# Nanobody variants against the putative uridine kinase C227.14

The target is the putative uridine kinase C227.14 of Schizosaccharomyces pombe. Its site combines a helical face with a neighbouring strand and loops, forming a hydrophobic patch bordered by charged residues.

Target sequence: MALQVDAPDVSSYDELYNRAVELLKHQQRVLIGLAGGPGSGKSTLCAILAKAWNERFGSEIVKIIPMDGFHYSLEELDRFDNPEKARALRGAEWTFDADLFYSLVRLMKKITDRELYAPSFDHAIGDPVVDDICVEPKNRILIFEGNYLLLNKPPWSDACKLYDIKAYLPVEHSVARARVAHRHLVSGLCATEEEAIERTDRNDMINLTFVEKNMVTPDIVLQQLRLKTVKTSSL

Starting nanobody (VHH): QWQLVESGGGLVQAGGSLRLSCTASGFTFRRWYMGWYRQTAGNEREWVAFITWSGKTIYADSVKGRFTISRDNAKNTVYLQMNSLKPEDTAVYYCAAIPEPGDFDSWGQGTPVTVSS

This is the structural model for those sequences.
């Protein structure tokens, strides 16, 4: 079946944009917490929104800060009581440095008149890169995106008090499962489709369910960017 | 628990130099900004300088070019080299992990600096 990938309907996200722009009339910086479980497509959506909104505004007003940079490093995981389990279950909530994340959300809300830095994640190395993302005063809308941004558990829930807008991108489980398994295979994390599916089920799908059962109420529930495209690629 | 101990304050003449130290204990493998604040009587604490784990530095305009923040991660120590001191730099100087963890007192006891004319 040939499904045309409809051009992203950015107007479907106008409510989010309009709320952010209205807040910019009264404050220097607007923080958006955009959560979605593994396989939700949140990173792709955020990239599309940032491009569209920066073009509409005429400057780099939007900066994306992925939660991926807040993974504990492999060296840090090796200091856990059970390092083999920590590495095997990397991606679970407790394998992220939530305190560092909350601290940087606080910093970026408080200090808006100079450069600040956040870590990124280097997928080729498989580890965080400290100070890799530069947040500048012109970046007046910060989109934090990740699995656990709306988790109803401290310190994630404390960070929720700092987001001006809490957004959630839901995903059907079959769609998430297919996307994540495919990603594991293409990235070389898994050598076979069977291995990729097994890893997805024992880790990523558990994490998705955990998020769905334990999140605070979002301000906005977002539509999938291209659910039809995912259905065409469904395995 | 984090503990932060500031030292190196004192009395110095205008135009002089002073080096503050801050030693952190209760080490974790977390990566934190470290920084210096200062406070004069009756005023809110004002931000002075930040340093990231990798050594990137950020300064308040009032001290840029005169103060240098540095860190020695092996010793869990942050320094503030203060040159060309002015009477306006008189304050109690505080080291902090920035932003502080939620359930900790964010401030050490501070180290007083007095710059005389």
């Amino acid at each position: 079946m040939a499904l045309q990938v409809d051009a992203p309907d950015v107007s479907s996200y106008d409510e989010l944009y309009n709320r952010a722009v209205e807040l910019l009339k009264h404050q220097q910086r607007v923080l958006i917490g955009l959560a979605g479980g593994p396989g939700s497509g949140k990173s792709t959506l955020c990239a599309i929104l940032a491009k569209a909104w920066n073009e509409r505004f005429g400057s780099e007003i939007v900066k994306i800060i992925p939660m991926d940079g807040f993974h504990y490093s492999l060296e840090e995981l090796d200091r856990f009581d059970n390092p083999e389990k920590a590495r095997a279950l990397r991606g679970a909530e407790w394998t992220f440095d939530a305190d560092l994340f909350y601290s940087l959300v606080r910093l970026m809300k408080k200090i808006t008149d100079r450069e600040l830095y956040a870590p990124s994640f280097d997928h080729a190395i498989g580890d965080p890169v400290v100070d890799d993302i530069c947040v500048e005063p012109k970046n007046r809308i910060l989109i934090f995106e990740g699995n656990y941004l709306l988790l109803n558990k401290p310190p994630w829930s404390d960070a929720c008090k700092l987001y001006d807008i809490k957004a959630y991108l839901p995903v059907e489980h079959s769609v998430a499962r297919a996307r994540v398994a495919h990603r594991h295979l293409v990235s070389g994390l898994c050598a076979t489709e069977e291995e990729a599916i097994e890893r997805t089920d024992r880790n990523d799908m558990i994490n998705l369910t955990f998020v769905e059962k334990n999140m605070v109420t979002p301000d906005i529930v977002l539509q999938q960017l291209r659910l039809k495209t995912v259905k065409t690629s469904s395995l | 628990q984090w503990q932060l101990v500031e030292s190196g304050g004192g009395l110095v003449q205008a135009g002089g130099s002073l080096r503050l130290s801050c030693t952190a204990s209760g080490f974790t493998f977390r990566r934190w900004y470290m920084g210096w604040y200062r406070q004069t009587a009756g005023n809110e604490r004002e931000w002075v300088a930040f340093i990231t784990w990798s050594g990137k530095t950020i300064y308040a305009d009032s001290v840029k070019g005169r103060f240098t923040i540095s860190r020695d991660n092996a010793k869990n120590t942050v320094y503030l080299q203060m040159n060309s001191l002015k009477p306006e730099d008189t304050a109690v100087y505080y080291c902090a992990a920035i932003p502080e963890p939620g359930d900790f007192d964010s401030w050490g006891q501070g180290t007083p600096v007095t710059v005389s004319s």

On the target, the helical face includes Leu100, Ser103, Leu104, Arg106 and Leu107, the strand carries Leu116 and Tyr117, and loops supply Arg114, Val130 and Asp131. Numbering is sequential along each chain and follows no antibody scheme.

All structures and effects on binding are a prediction model's presumably reasonable estimates, and none has been measured. Each variant is made from the best design so far, the incumbent, and compared with it.

1. Arg30Lys replaces a CDR1 arginine that only grazes target Glu76. The variant ranks about the same, and the starting design stays the incumbent. Lys30 forms a salt bridge with target Glu75 and rests against Glu76, but it also approaches the positive Arg79, so attraction and repulsion may cancel.

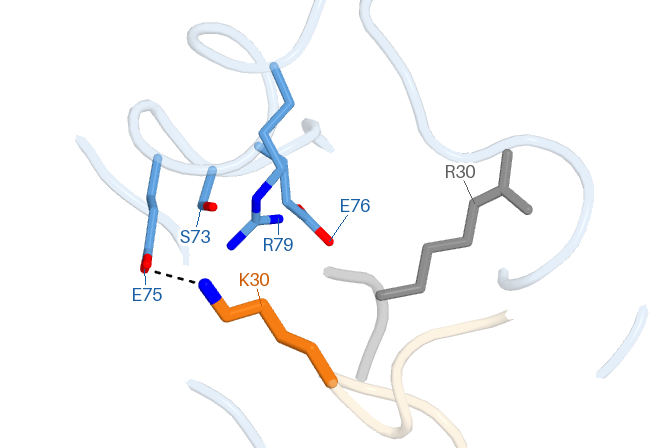
Arg30Lys with the old binder laid onto the new pose, showing the old side chain in gray, the new in orange, and target Ser73, Glu75, Glu76 and Arg79 in blue. Each close-up shows one of several predicted models, with close polar atoms joined by dashes; some don't hold up in repeat predictions, and the text doesn't count them.

2. Ser54Asn enlarges a CDR2 serine that hydrogen-bonds to target Asp131 through both backbone and side chain. The result is a far poorer predicted binder and is set aside. The nanobody cannot be placed reliably on the target, so no contacts explain the loss, though crowding is a possibility.

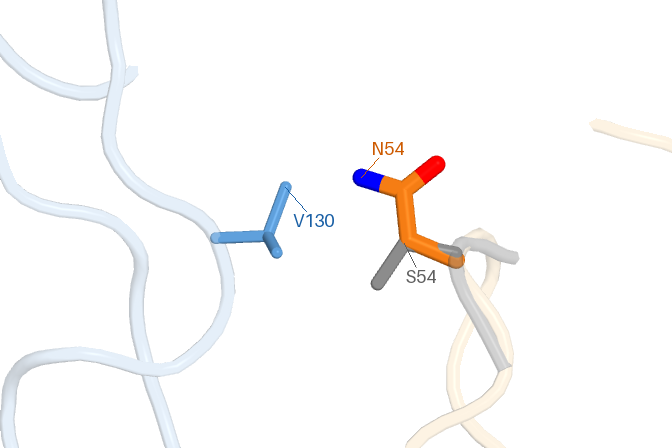
Ser54Asn near target Val130, with the old binder laid onto the new pose.

3. Ser54Ala removes the hydroxyl that the same serine offers to target Asp131. This probably weakens the modelled interaction, and serine stays. Ala54 makes neither hydrogen bond and only brushes target Val130 and Asp131, suggesting that its methyl group takes up room for little return.

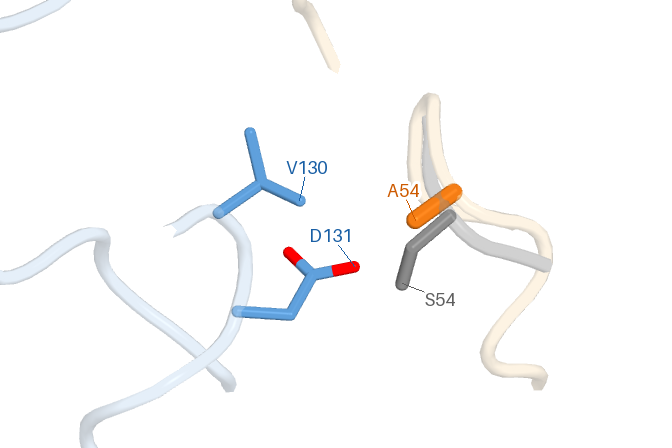
Ser54Ala beside target Val130 and Asp131.

4. Ser54Gly removes that side chain entirely, along with its bond to target Asp131. The variant ranks higher and becomes the incumbent. Gly54 keeps the backbone hydrogen bond, and binder Phe50 and Ile58 gain contact with target Leu116 and Tyr117 respectively, although binder Glu100 loses its salt bridge to target Arg106. Space here seems tight: glycine may fit most easily, while serine partly repays its bulk with a hydrogen bond.

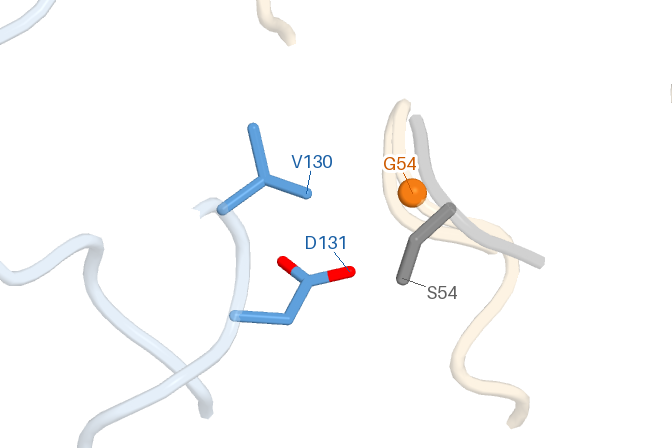
Ser54Gly beside target Val130 and Asp131.

5. Asp103Tyr puts an aromatic ring in place of a CDR3 aspartate that has no lasting contact with the target. The substitution is predicted to be harmful and is dropped. Tyr103 finds no steady partner either, but the nanobody shifts, gaining contacts through its Arg30 and losing the strand contacts just acquired by Phe50 and Ile58. The effect is presumably indirect, perhaps through the shape of CDR3.

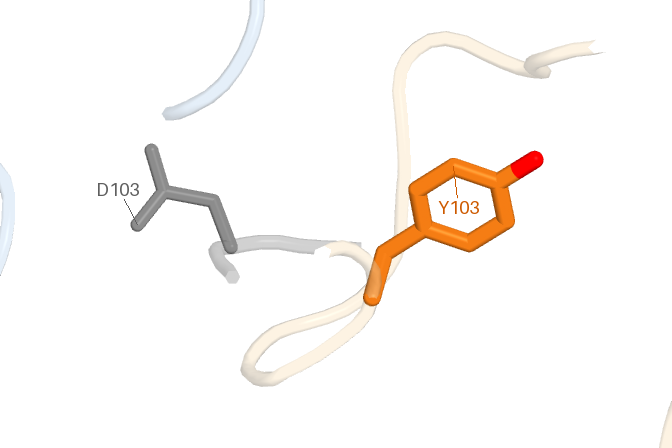
Asp103Tyr with the old binder laid onto the new pose and no target residue near enough to draw.

6. Trp32Tyr changes a CDR1 tryptophan that, in the incumbent, lies against target Ser103. The modelled interaction gets much stronger, and the substitution is carried forward. Tyr32 itself only skims target Ser103 and Arg106, but the backbone of binder Arg31 now hydrogen-bonds to Ser103, while Gly54 loses its bond to target Asp131. The smaller ring may let CDR1 settle better against the helix.

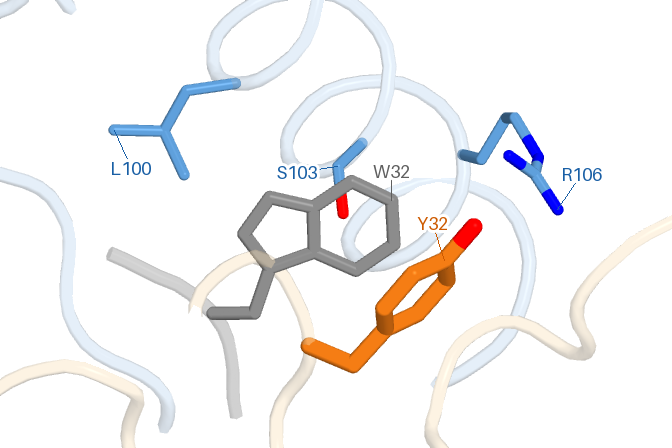
Trp32Tyr with target Leu100, Ser103 and Arg106.

7. Phe50Gln puts a polar amide where a CDR2 ring contacts target Ile111, Arg114 and Leu116. It is predicted to be harmless but brings no gain, so Phe50 remains. Gln50 lies against target Arg114 and hydrogen-bonds to it and to the backbone of Glu115. These bonds plausibly make up for the lost hydrophobic contact.

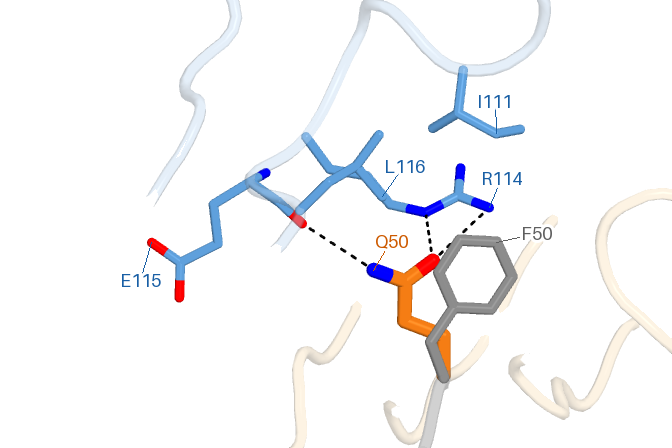
Phe50Gln among target Ile111, Arg114, Glu115 and Leu116.

8. Lys56Asn shortens and neutralizes a CDR2 side chain lying along target Tyr117 and Asp131. This variant ranks lower and is not kept. Asn56 touches both residues and hydrogen-bonds to Asp131, yet binder Thr52 loses its packing against the pair. Lysine's length, and its positive charge near the aspartate, may suit this edge better.

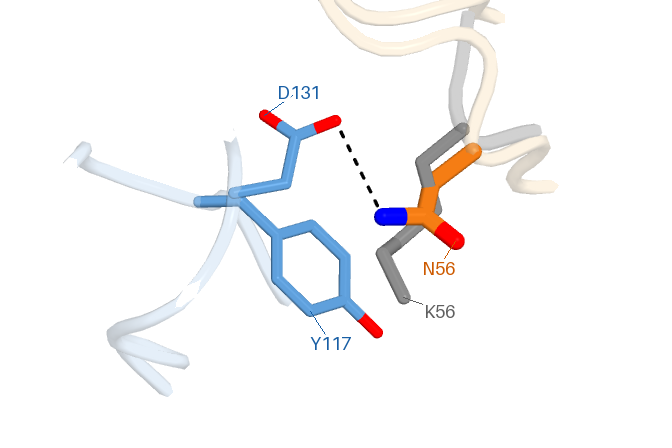
Lys56Asn next to target Tyr117 and Asp131.

9. Trp53Tyr exchanges the CDR2 ring that sits on target Leu100 and Leu104. Predicted binding is essentially unchanged, and the incumbent stands. Tyr53 keeps both leucines and also reaches target Pro119 and Val130, while binder Thr52 loses contact with target Tyr117. The added contacts may be offset by that loss or by the cost of partly burying a hydroxyl.

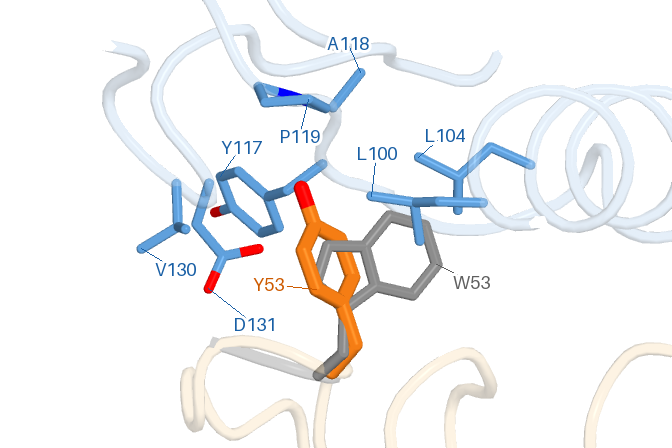
Trp53Tyr with target residues including Leu100, Leu104, Pro119 and Val130.

10. Trp53Phe places a plain phenyl ring where tryptophan meets the same target leucines. It is predicted to boost binding and joins the incumbent. Phe53 touches the same residues, so the contacts alone do not explain the gain. A compact ring lacking the polar groups of tryptophan and tyrosine may better match this hydrophobic patch.

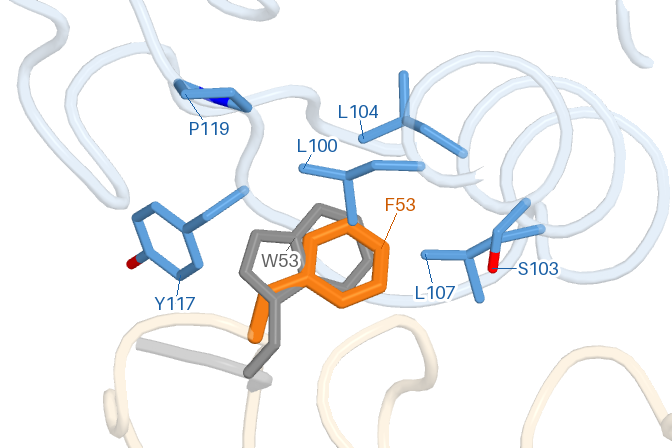
Trp53Phe with target residues including Leu100, Leu104, Leu107 and Tyr117.

11. Pro99Tyr replaces a CDR3 proline nestled against target Ser103, Arg106 and Leu107. The modelled interaction gets much weaker, so proline is retained. Of these partners Tyr99 keeps only Arg106, forming a backbone hydrogen bond to it as binder Glu100 loses its own. Proline probably both fits the helix surface and holds the loop in shape.

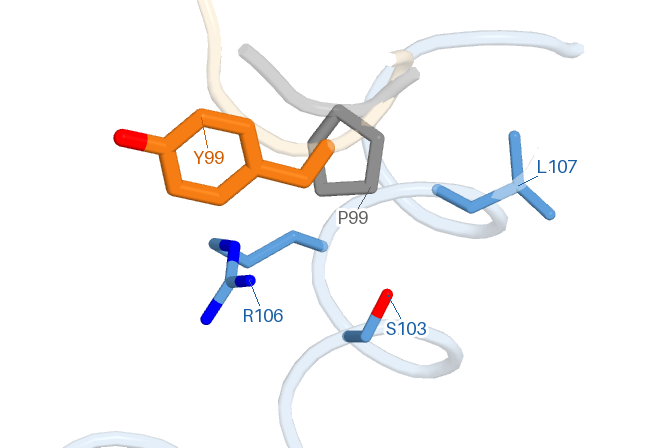
Pro99Tyr facing target Ser103, Arg106 and Leu107.

12. Gly102Trp adds a large side chain to a CDR3 residue whose backbone hydrogen-bonds to target Arg106. The variant is probably a poorer predicted binder and is left behind. Trp102 loses that bond and makes no stable target contact, although binder Tyr32 gains a hydrogen bond to Arg106. Glycine may permit a backbone shape that tryptophan disfavors.

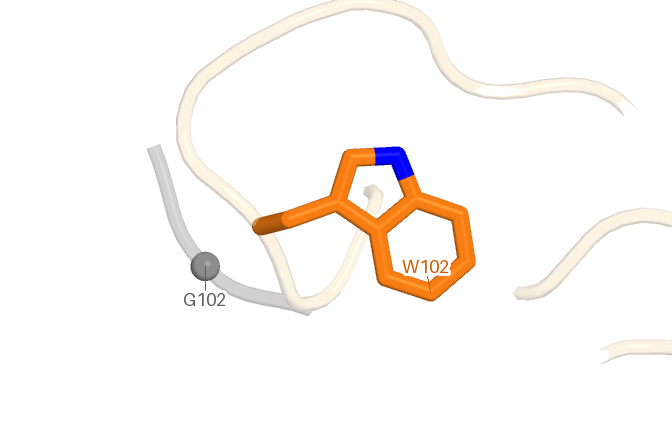
Gly102Trp, with no target residue near enough to draw.

13. Tyr32Glu introduces an acid where the CDR1 ring lightly touches target Ser103 and Arg106. It ranks far lower, and tyrosine stays. Glu32 just reaches target Leu100, the nanobody shifts, and binder Arg31 loses its salt bridges to target Asp97 and Asp99, though Arg30 picks up Asp99. Losing the ring and adding negative charge near these aspartates may both unsettle CDR1.

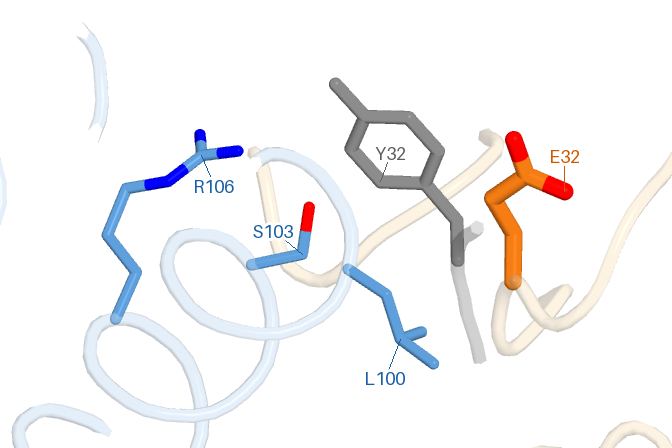
Tyr32Glu with target Leu100, Ser103 and Arg106.

14. Ile58Tyr enlarges a CDR2 side chain resting on target Glu115 and Tyr117. The substitution is predicted to diminish binding and is not adopted. Tyr58 keeps both partners, but binder Phe50 loses its packing with target Ile111, as does Thr52 with Tyr117 and Asp131. The bulkier ring may push its neighbours out of place.

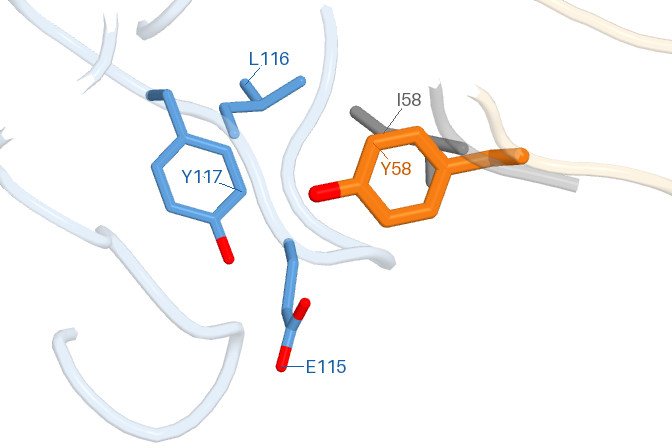
Ile58Tyr beside target Glu115, Leu116 and Tyr117.

The best design overall carries Trp32Tyr, Trp53Phe and Ser54Gly. It ranks far higher than the start, and its interface is predicted with confidence.

Final sequence: QWQLVESGGGLVQAGGSLRLSCTASGFTFRRYYMGWYRQTAGNEREWVAFITFGGKTIYADSVKGRFTISRDNAKNTVYLQMNSLKPEDTAVYYCAAIPEPGDFDSWGQGTPVTVSS

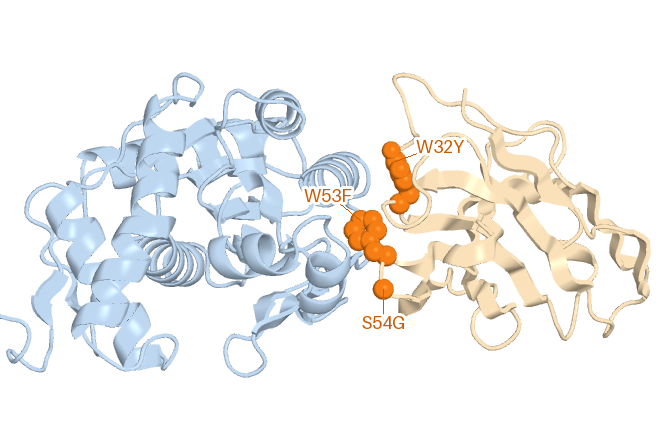
The whole final complex, with the target in pale blue, the binder in pale orange and the side chains that differ from the start as orange spheres.

Against this target, the predictions favor a close-fitting hydrophobic centre. Binder Phe53 covers target Leu100 and Leu104, while Tyr33, Ile98 and Pro99 gather around target Leu107. Phenylalanine is the best ring tried at binder position 53, and proline is strongly preferred to tyrosine at 99. Binder Thr52, Lys56 and Ile58 line target Tyr117, with the first two also bonding to Asp131. Position 50 accepts either phenylalanine or glutamine.

Around that centre, the model pairs opposite charges. Binder Arg30 and Arg31 meet the acidic group of target Glu76, Asp97 and Asp99, with lysine tolerated at 30. Binder Glu100 pairs with target Arg106 and Lys110, and binder Asp105 also pairs with Lys110.

In the binder's loops, the predictions favor tyrosine at 32, glycine at 54 and probably at 102, and aspartate over tyrosine at 103. They argue against an acid at 32, asparagine at 54 or 56, and a bulky ring at 58 or 99.